# Reshaping a minibinder against TonB

An arginine on a TonB helix offers a binder two kinds of surface: a positively charged tip and a hydrocarbon stem. More basic residues and a small nonpolar patch lie nearby. The target is bacterial TonB, and the binder is a 66-residue design with two helices.

Target sequence: MKALKVLLVFGFTYLLSGSLFSADKGYLEDGTTVVEVARVSFPAPEFPRRALRLGVEGTVRLEFDIAADGSVLDPYVVESNPPGVFDRNAIKAVRKALYEPPTYNGASVKVNNVQIDLTFKLD

Starting binder: DDSKDIDLNDEYYIQLLFQMMAAAYRAVEERAREAGGSEDDDEEIDRELERLLDEAEEELREYLRQ

Predicted complex (target, then binder):
Amino acid sequence: MKALKVLLVFGFTYLLSGSLFSADKGYLEDGTTVVEVARVSFPAPEFPRRALRLGVEGTVRLEFDIAADGSVLDPYVVESNPPGVFDRNAIKAVRKALYEPPTYNGASVKVNNVQIDLTFKLD
Amino acid sequence: DDSKDIDLNDEYYIQLLFQMMAAAYRAVEERAREAGGSEDDDEEIDRELERLLDEAEEELREYLRQ
Repeated sequence: MKALKVLLVFGFTYLLSGSLFSADKGYLEDGTTVVEVARVSFPAPEFPRRALRLGVEGTVRLEFDIAADGSVLDPYVVESNPPGVFDRNAIKAVRKALYEPPTYNGASVKVNNVQIDLTFKLD
Repeated sequence: DDSKDIDLNDEYYIQLLFQMMAAAYRAVEERAREAGGSEDDDEEIDRELERLLDEAEEELREYLRQ
């Protein structure tokens, strides 16, 4: 009985802390081949002063390409809620992000149309 | 009536403020792009954005107080 409880706790902890679901994805130039990309660094976005003062949270969906060297190219906001409030800070953060240089079949590639959601939450 | 629909007025004020934030962000970004903007201009862009929004917020509050 006690050993089973210990195993469940450790297994549960590993599942929560070891979530690998959040891999980012994009496409090769053919527009159909999916390539997973891995973040090397992604700075936390700053919370806008007025949203913080008003206690407002939100989300921003970004789309961008990843160059063969892992740098982010041409980020833009696809959708945001509320519109326009978090957009600038989301763009600033992703512009400074770095990904592992993407590869496909052993070759360096550019990965297109990577979409991510950034969440602005208050604790 | 100064106290009418305080929650509705707060929501309306917030909605208008956010629309102005979106517009100000777009205007400052376009101006930076047209000037051949540098990637190191973020602090200047942020200062200009904050200035525009401070002015707009003050004007909005004055407009809504009547």

All structures and binding effects described here are computed, and none has been measured at the bench.

That arginine is TonB's Arg50. The starting binder packs Leu17, Met21 and Leu53 against it, and forms salt bridges to it through Glu50, Asp54 and Glu57. Each candidate makes replacements in the baseline, the best binder so far, and is compared with it.

## M21S/I45W

The binder's Met21 rests against TonB's Arg50 and Val85, and its Ile45 against TonB's Arg88. The result is a predicted loss, with no reliable placement of the binder. Serine may leave a gap, or tryptophan may crowd its neighbors.

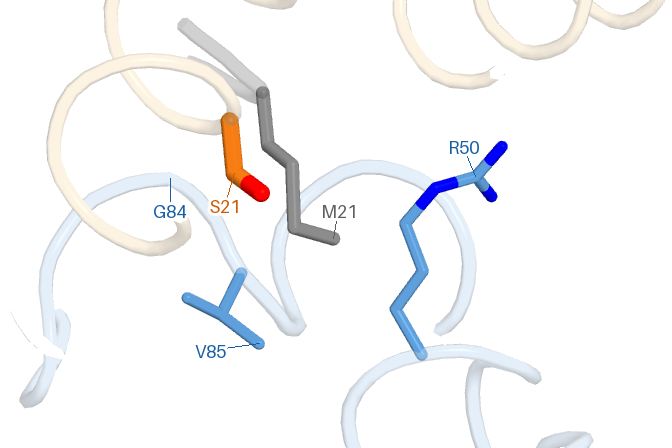
M21S beside TonB's Arg50, Gly84 and Val85, with the old side chain gray, the new one orange and target residues blue. Only one of the repeated predictions is pictured each time, with dashes for its possible hydrogen bonds; the discussion ignores those that don't recur across predictions.

## L8E/F18L/Y25V/R51A

In the binder, Leu8 and Arg51 have no steady partners, Phe18 touches TonB's Val56, Pro82 and Val85, and Tyr25 touches TonB's Asp87 and Arg88. This candidate brings a predicted gain and becomes the baseline.

Glu8 now forms a salt bridge with TonB's Arg53, Leu18 keeps both target valines, and Val25 keeps the target's Arg88. Elsewhere, Leu17 picks up TonB's Leu54 and Glu29 pairs with TonB's Arg88, while Met21 and Asp42 lose TonB's Val85 and Arg95, respectively. The new charge pairs may explain the gain, but no single replacement can be credited.

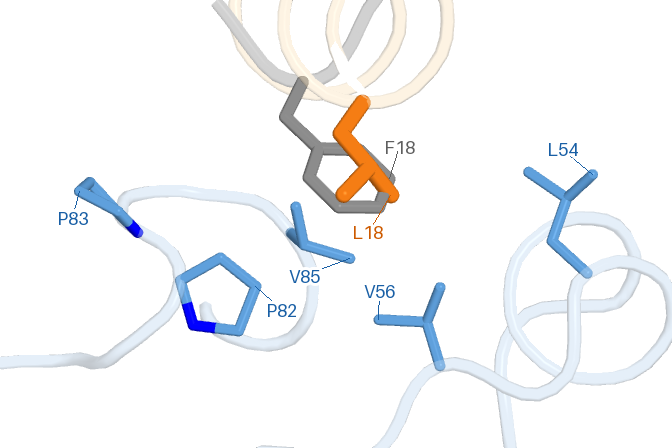
F18L among TonB's Leu54, Val56, Pro82, Pro83 and Val85.

## S3D/E8L/L17F/L18Y

The binder's Ser3 has no steady contact, while its Glu8 pairs with TonB's Arg53 and its two leucines cover TonB's Leu54, Val56 and Val85. A predicted loss follows, and the binding geometry becomes uncertain. Removing a salt bridge or forcing aromatic rings onto a small patch could be responsible.

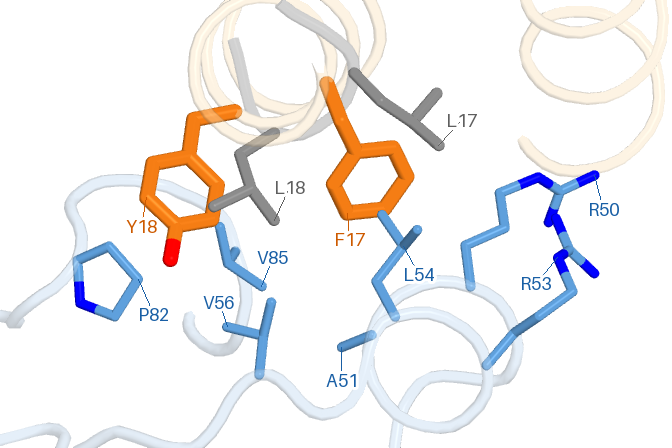
L18Y and L17F near TonB's Arg53, Leu54, Val56 and Val85.

## L49M

Leu49, on the binder's second helix, only grazes TonB's Arg88. Methionine gives a predicted loss, even though it packs more fully against that arginine. The contacts do not explain this result.

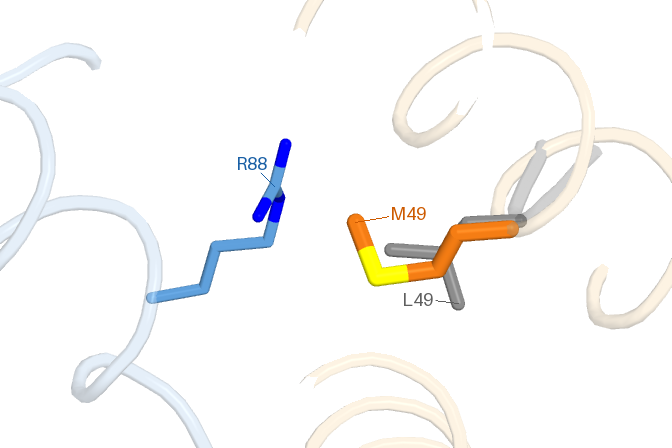
L49M next to TonB's Arg88.

## L17M/D54R

The binder's Leu17 lies against TonB's Leu54, and its Asp54 pairs with TonB's Arg49 and Arg50. The predicted loss is large, and no dependable complex emerges. Repulsion is the likeliest cause, since a positive side chain now replaces the partner of two arginines.

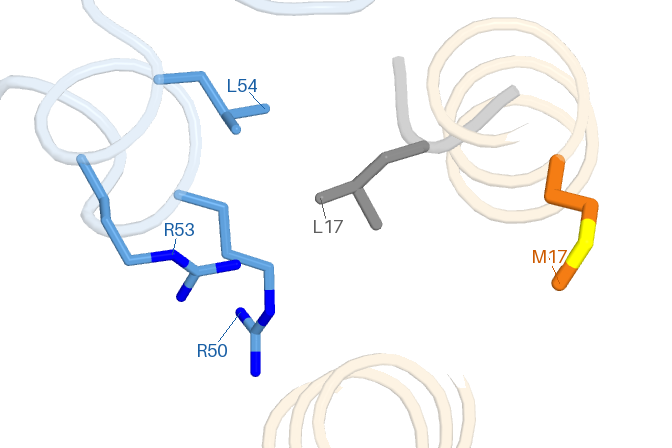
L17M laid onto the earlier design's pose, near TonB's Arg50, Arg53 and Leu54.

## E29Q/E57Q

The binder's Glu29 bridges to TonB's Arg88, and its Glu57 to TonB's Arg50 and Arg53. Swapping both for amides produces a large predicted loss and leaves the binder's position unresolved. Glutamine is similar in size and still forms hydrogen bonds, which suggests that charge matters at one or both positions.

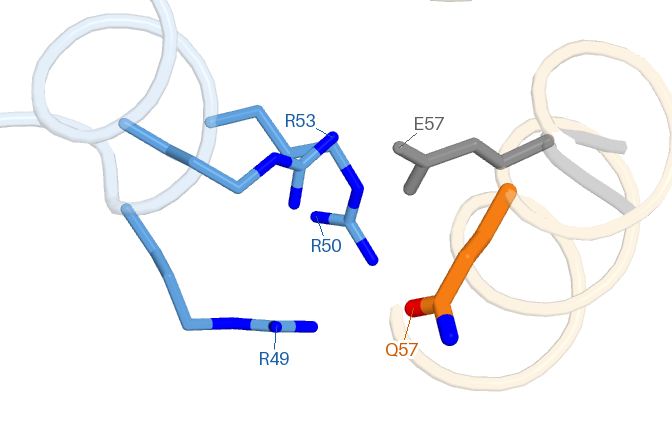
E57Q overlaid on the earlier pose, with TonB's Arg49, Arg50 and Arg53.

## L17S/M21I/A22S/D54E

Along the binder's first helix, Leu17, Met21 and Ala22 touch TonB's Leu54, Arg50 and Gly84, respectively. Its Asp54 pairs with TonB's Arg49 and Arg50. This set incurs a large predicted loss, without a trustworthy pose. Charge is preserved, so the cause may be polar serines in packed positions, or the altered shapes of the other two side chains.

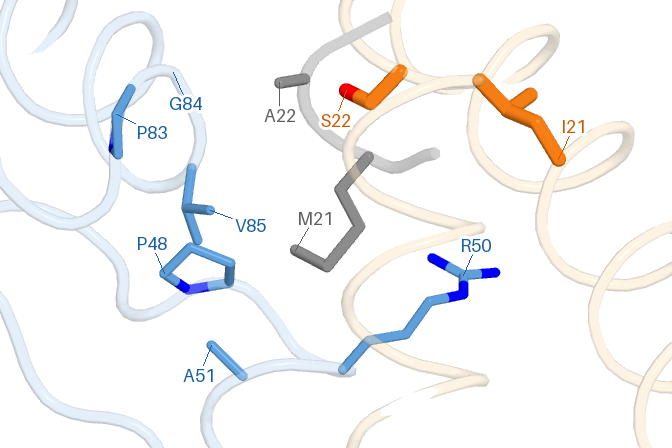
M21I and A22S overlaid on the earlier pose, near TonB's Arg50, Gly84 and Val85.

## E29D/D42K

The binder's Glu29 and Asp42 reach TonB's Arg88 from different helices. The outcome is a large predicted loss, with no clear docking arrangement. Aspartate may fall short of the arginine, while lysine probably repels it.

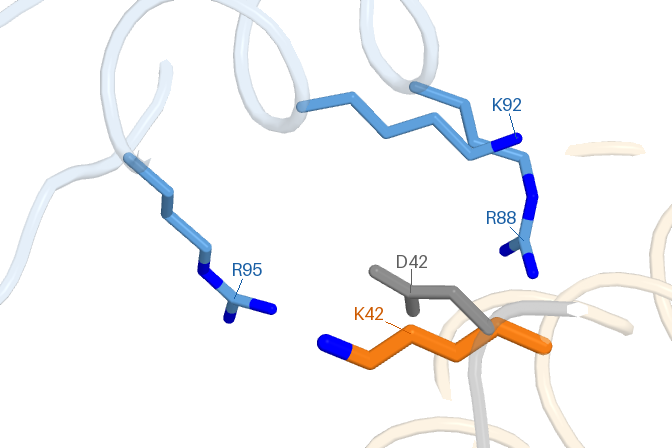
D42K beside TonB's Arg88, Lys92 and Arg95.

## D46W/E50Y

The binder's Asp46 pairs with TonB's Arg88 and Lys92. Its Glu50 bridges TonB's Arg49 and Arg50, with a backbone hydrogen bond to the latter. A large predicted loss results, and new contacts cannot be assigned. Aromatic rings can stack on arginine, but here they apparently cannot stand in for the salt bridges.

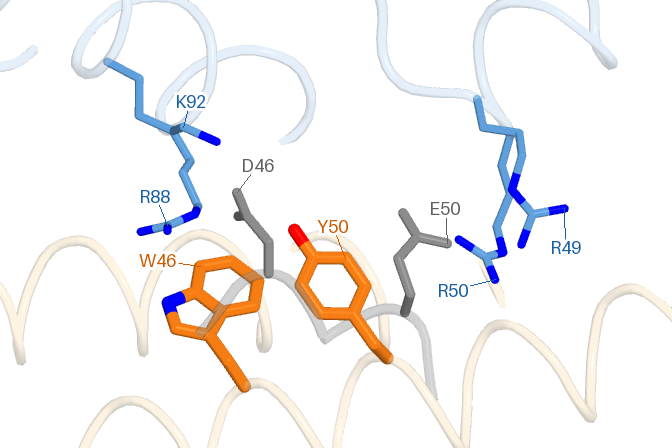
E50Y and D46W overlaid on the earlier pose, with TonB's Arg49, Arg50, Arg88 and Lys92.

## E29V/E39D/D42L/D46N

The binder's Glu29, Asp42 and Asp46 all pair with TonB's Arg88, and Asp46 also reaches TonB's Lys92. Glu39, in the binder's connecting loop, pairs with TonB's Arg95. The candidate shows a large predicted loss and no settled pose. Removing three negative charges probably leaves this basic cluster poorly matched.

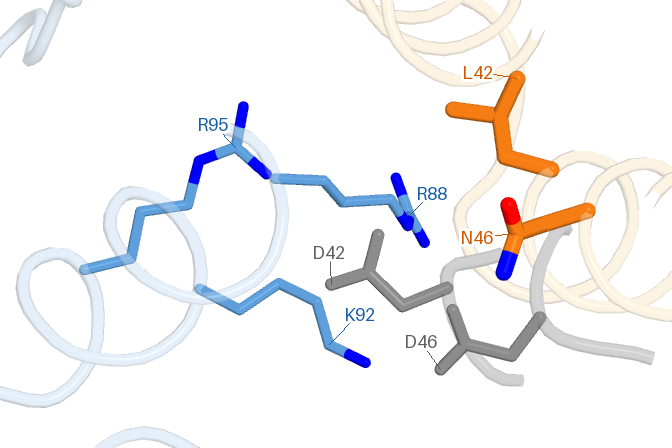
D46N and D42L overlaid on the earlier pose, near TonB's Arg88, Lys92 and Arg95.

## M20V

Met20, in the binder's first helix, makes no lasting contact with TonB. Valine yields a predicted gain and joins the baseline. It has no steady partner either, and the binder's Glu50 loses its backbone hydrogen bond to TonB's Arg50. The contacts offer no explanation, though packing within the binder might change.

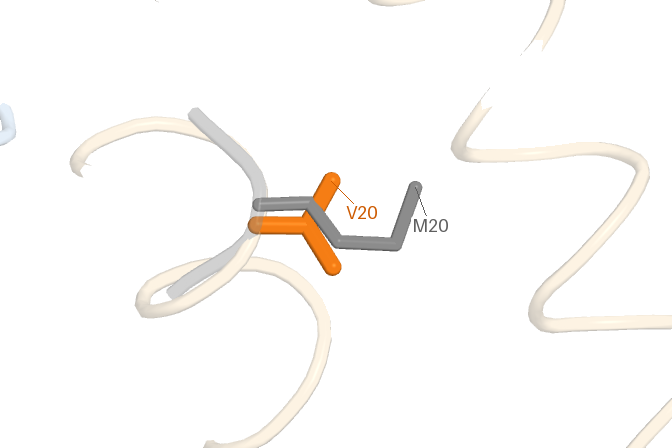
M20V, with no target residue close enough to draw.

## E50Y/L53S

The binder's Glu50 pairs with TonB's Arg49 and Arg50, and its Leu53 leans on the latter. Replacing both causes a large predicted loss, and the binder cannot be placed reliably. The target's Arg50 presumably loses a charge partner and nonpolar cover together.

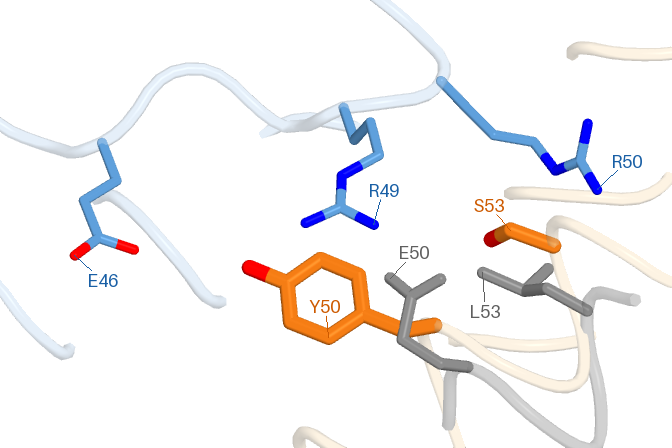
E50Y and L53S near TonB's Glu46, Arg49 and Arg50.

## M21V/D42M/D46L/E57Y

The binder's Met21 touches TonB's Arg50, its Asp42 and Asp46 engage TonB's Arg88 and Lys92, and its Glu57 bridges TonB's Arg50 and Arg53. There is a large predicted loss, with the interface left undefined. Losing acids at both basic clusters is a plausible cause, and the shorter valine may contribute.

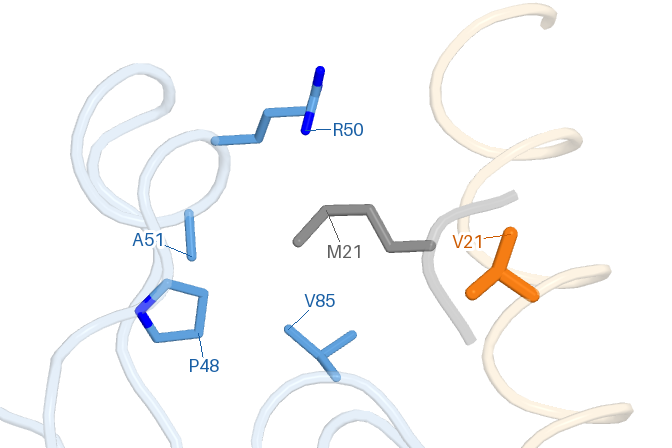
M21V overlaid on the earlier pose, with TonB's Pro48, Arg50, Ala51 and Val85.

## E8D/L53A

The binder's Glu8 pairs with TonB's Arg53, while its Leu53 sits against TonB's Arg50. Shortening both leads to a large predicted loss and an uncertain pose. Since charge is unchanged, reach or packing is the likely problem.

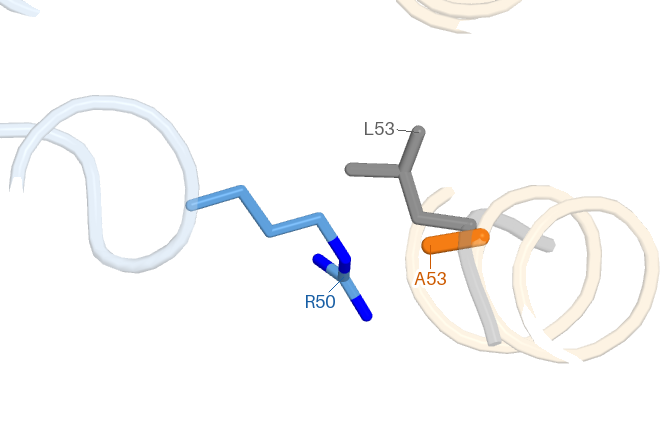
L53A overlaid on the earlier pose, beside TonB's Arg50.

## L18M/E50K/D54Q/R61K

In this baseline, the binder's Leu18 touches TonB's Val56, Pro82 and Val85. Its Glu50 and Asp54 bridge TonB's Arg49 and Arg50, and its Arg61 sits near the like charge of TonB's Arg53. The predicted loss is large, with no convincing bound arrangement. Reversing one acid's charge and neutralizing another probably matters more than the two conservative replacements.

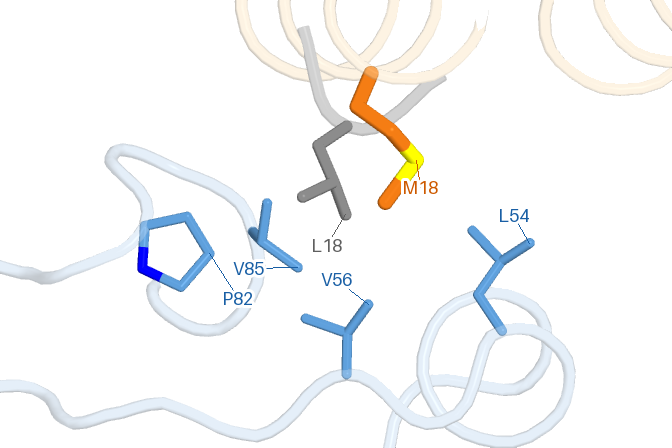
L18M overlaid on the earlier pose, among TonB's Leu54, Val56, Pro82 and Val85.

## A35R/G37L

Ala35 lies near the end of the binder's first helix and Gly37 in the following loop, neither in steady contact with TonB. The pair delivers a large predicted gain and is carried forward. Neither new residue engages the target, so contacts do not account for it. Arginine might favor the helix end, or leucine might restrict the loop, but their effects are not separated.

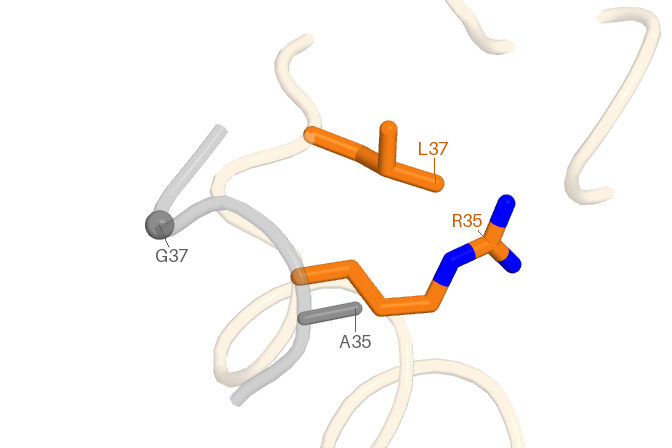
A35R and G37L, with no target residue near enough to show.

## M21H/S38T

The binder's Met21 packs against TonB's Arg50, while its loop residue Ser38 has no regular partner. Predicted binding is essentially unchanged, and the baseline stays. His21 touches TonB's Val85 instead, and the binder's Glu39 loses its bridge to TonB's Arg95. The new packing may offset what is lost.

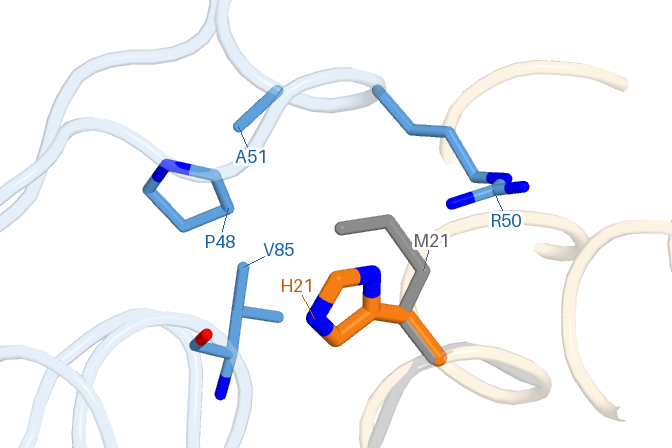
M21H near TonB's Pro48, Arg50, Ala51 and Val85.

## L17F/L18R/M21Y/E57Q

The binder's Leu17 and Leu18 cover TonB's Leu54, Val56 and Val85, its Met21 touches TonB's Arg50, and its Glu57 pairs with TonB's Arg50 and Arg53. This combination ends in a large predicted loss, without a credible pose. A charge on the nonpolar patch, bulkier rings and a missing acid could each contribute.

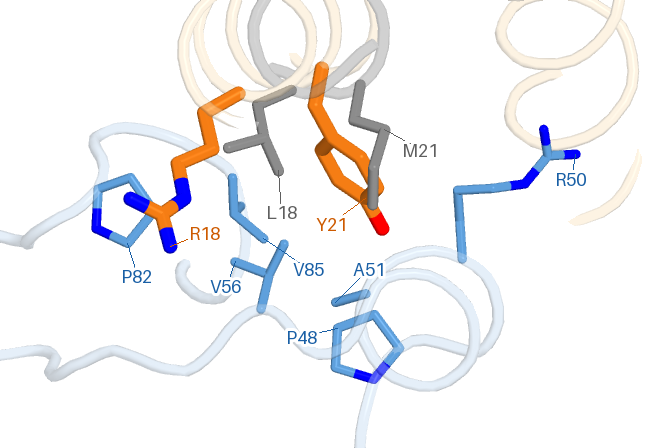
M21Y and L18R near TonB's Arg50, Val56, Pro82 and Val85.

## What TonB wants from a binder

The best design carries L8E/F18L/M20V/Y25V/A35R/G37L/R51A. It shows a large predicted gain over the start, and its interface is modelled with confidence.

Final binder: DDSKDIDENDEYYIQLLLQVMAAAVRAVEERARERGLSEDDDEEIDRELEALLDEAEEELREYLRQ

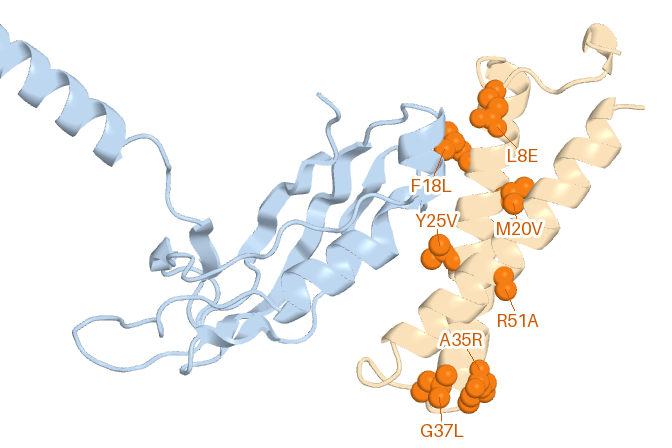
The final complex, with TonB pale blue, the binder pale orange and side chains that differ from the start as orange spheres.

The predictions favor acids facing both of TonB's basic clusters. The binder's Glu8, Glu50, Asp54 and Glu57 serve the target's Arg49, Arg50 and Arg53. Its Glu29, Glu39, Asp42 and Asp46 serve the target's Arg88, Lys92 and Arg95.

They also favor modestly sized nonpolar side chains on the binder: Leu17 and Leu18 on TonB's leucine and valine patch, Ala22 against TonB's Gly84, Met21 and Leu53 on TonB's Arg50, and Ile45 on TonB's Arg88. Histidine appears tolerated at binder position 21. Away from the interface, the binder benefits from Val20 and from Arg35 and Leu37 together.

The predictions disfavor candidates that neutralize or reverse the interface acids, shrink the binder's Leu53, or put serine or large aromatics at its packing positions. Those replacements come in groups, so the overall pattern is better supported than any rule for a single position.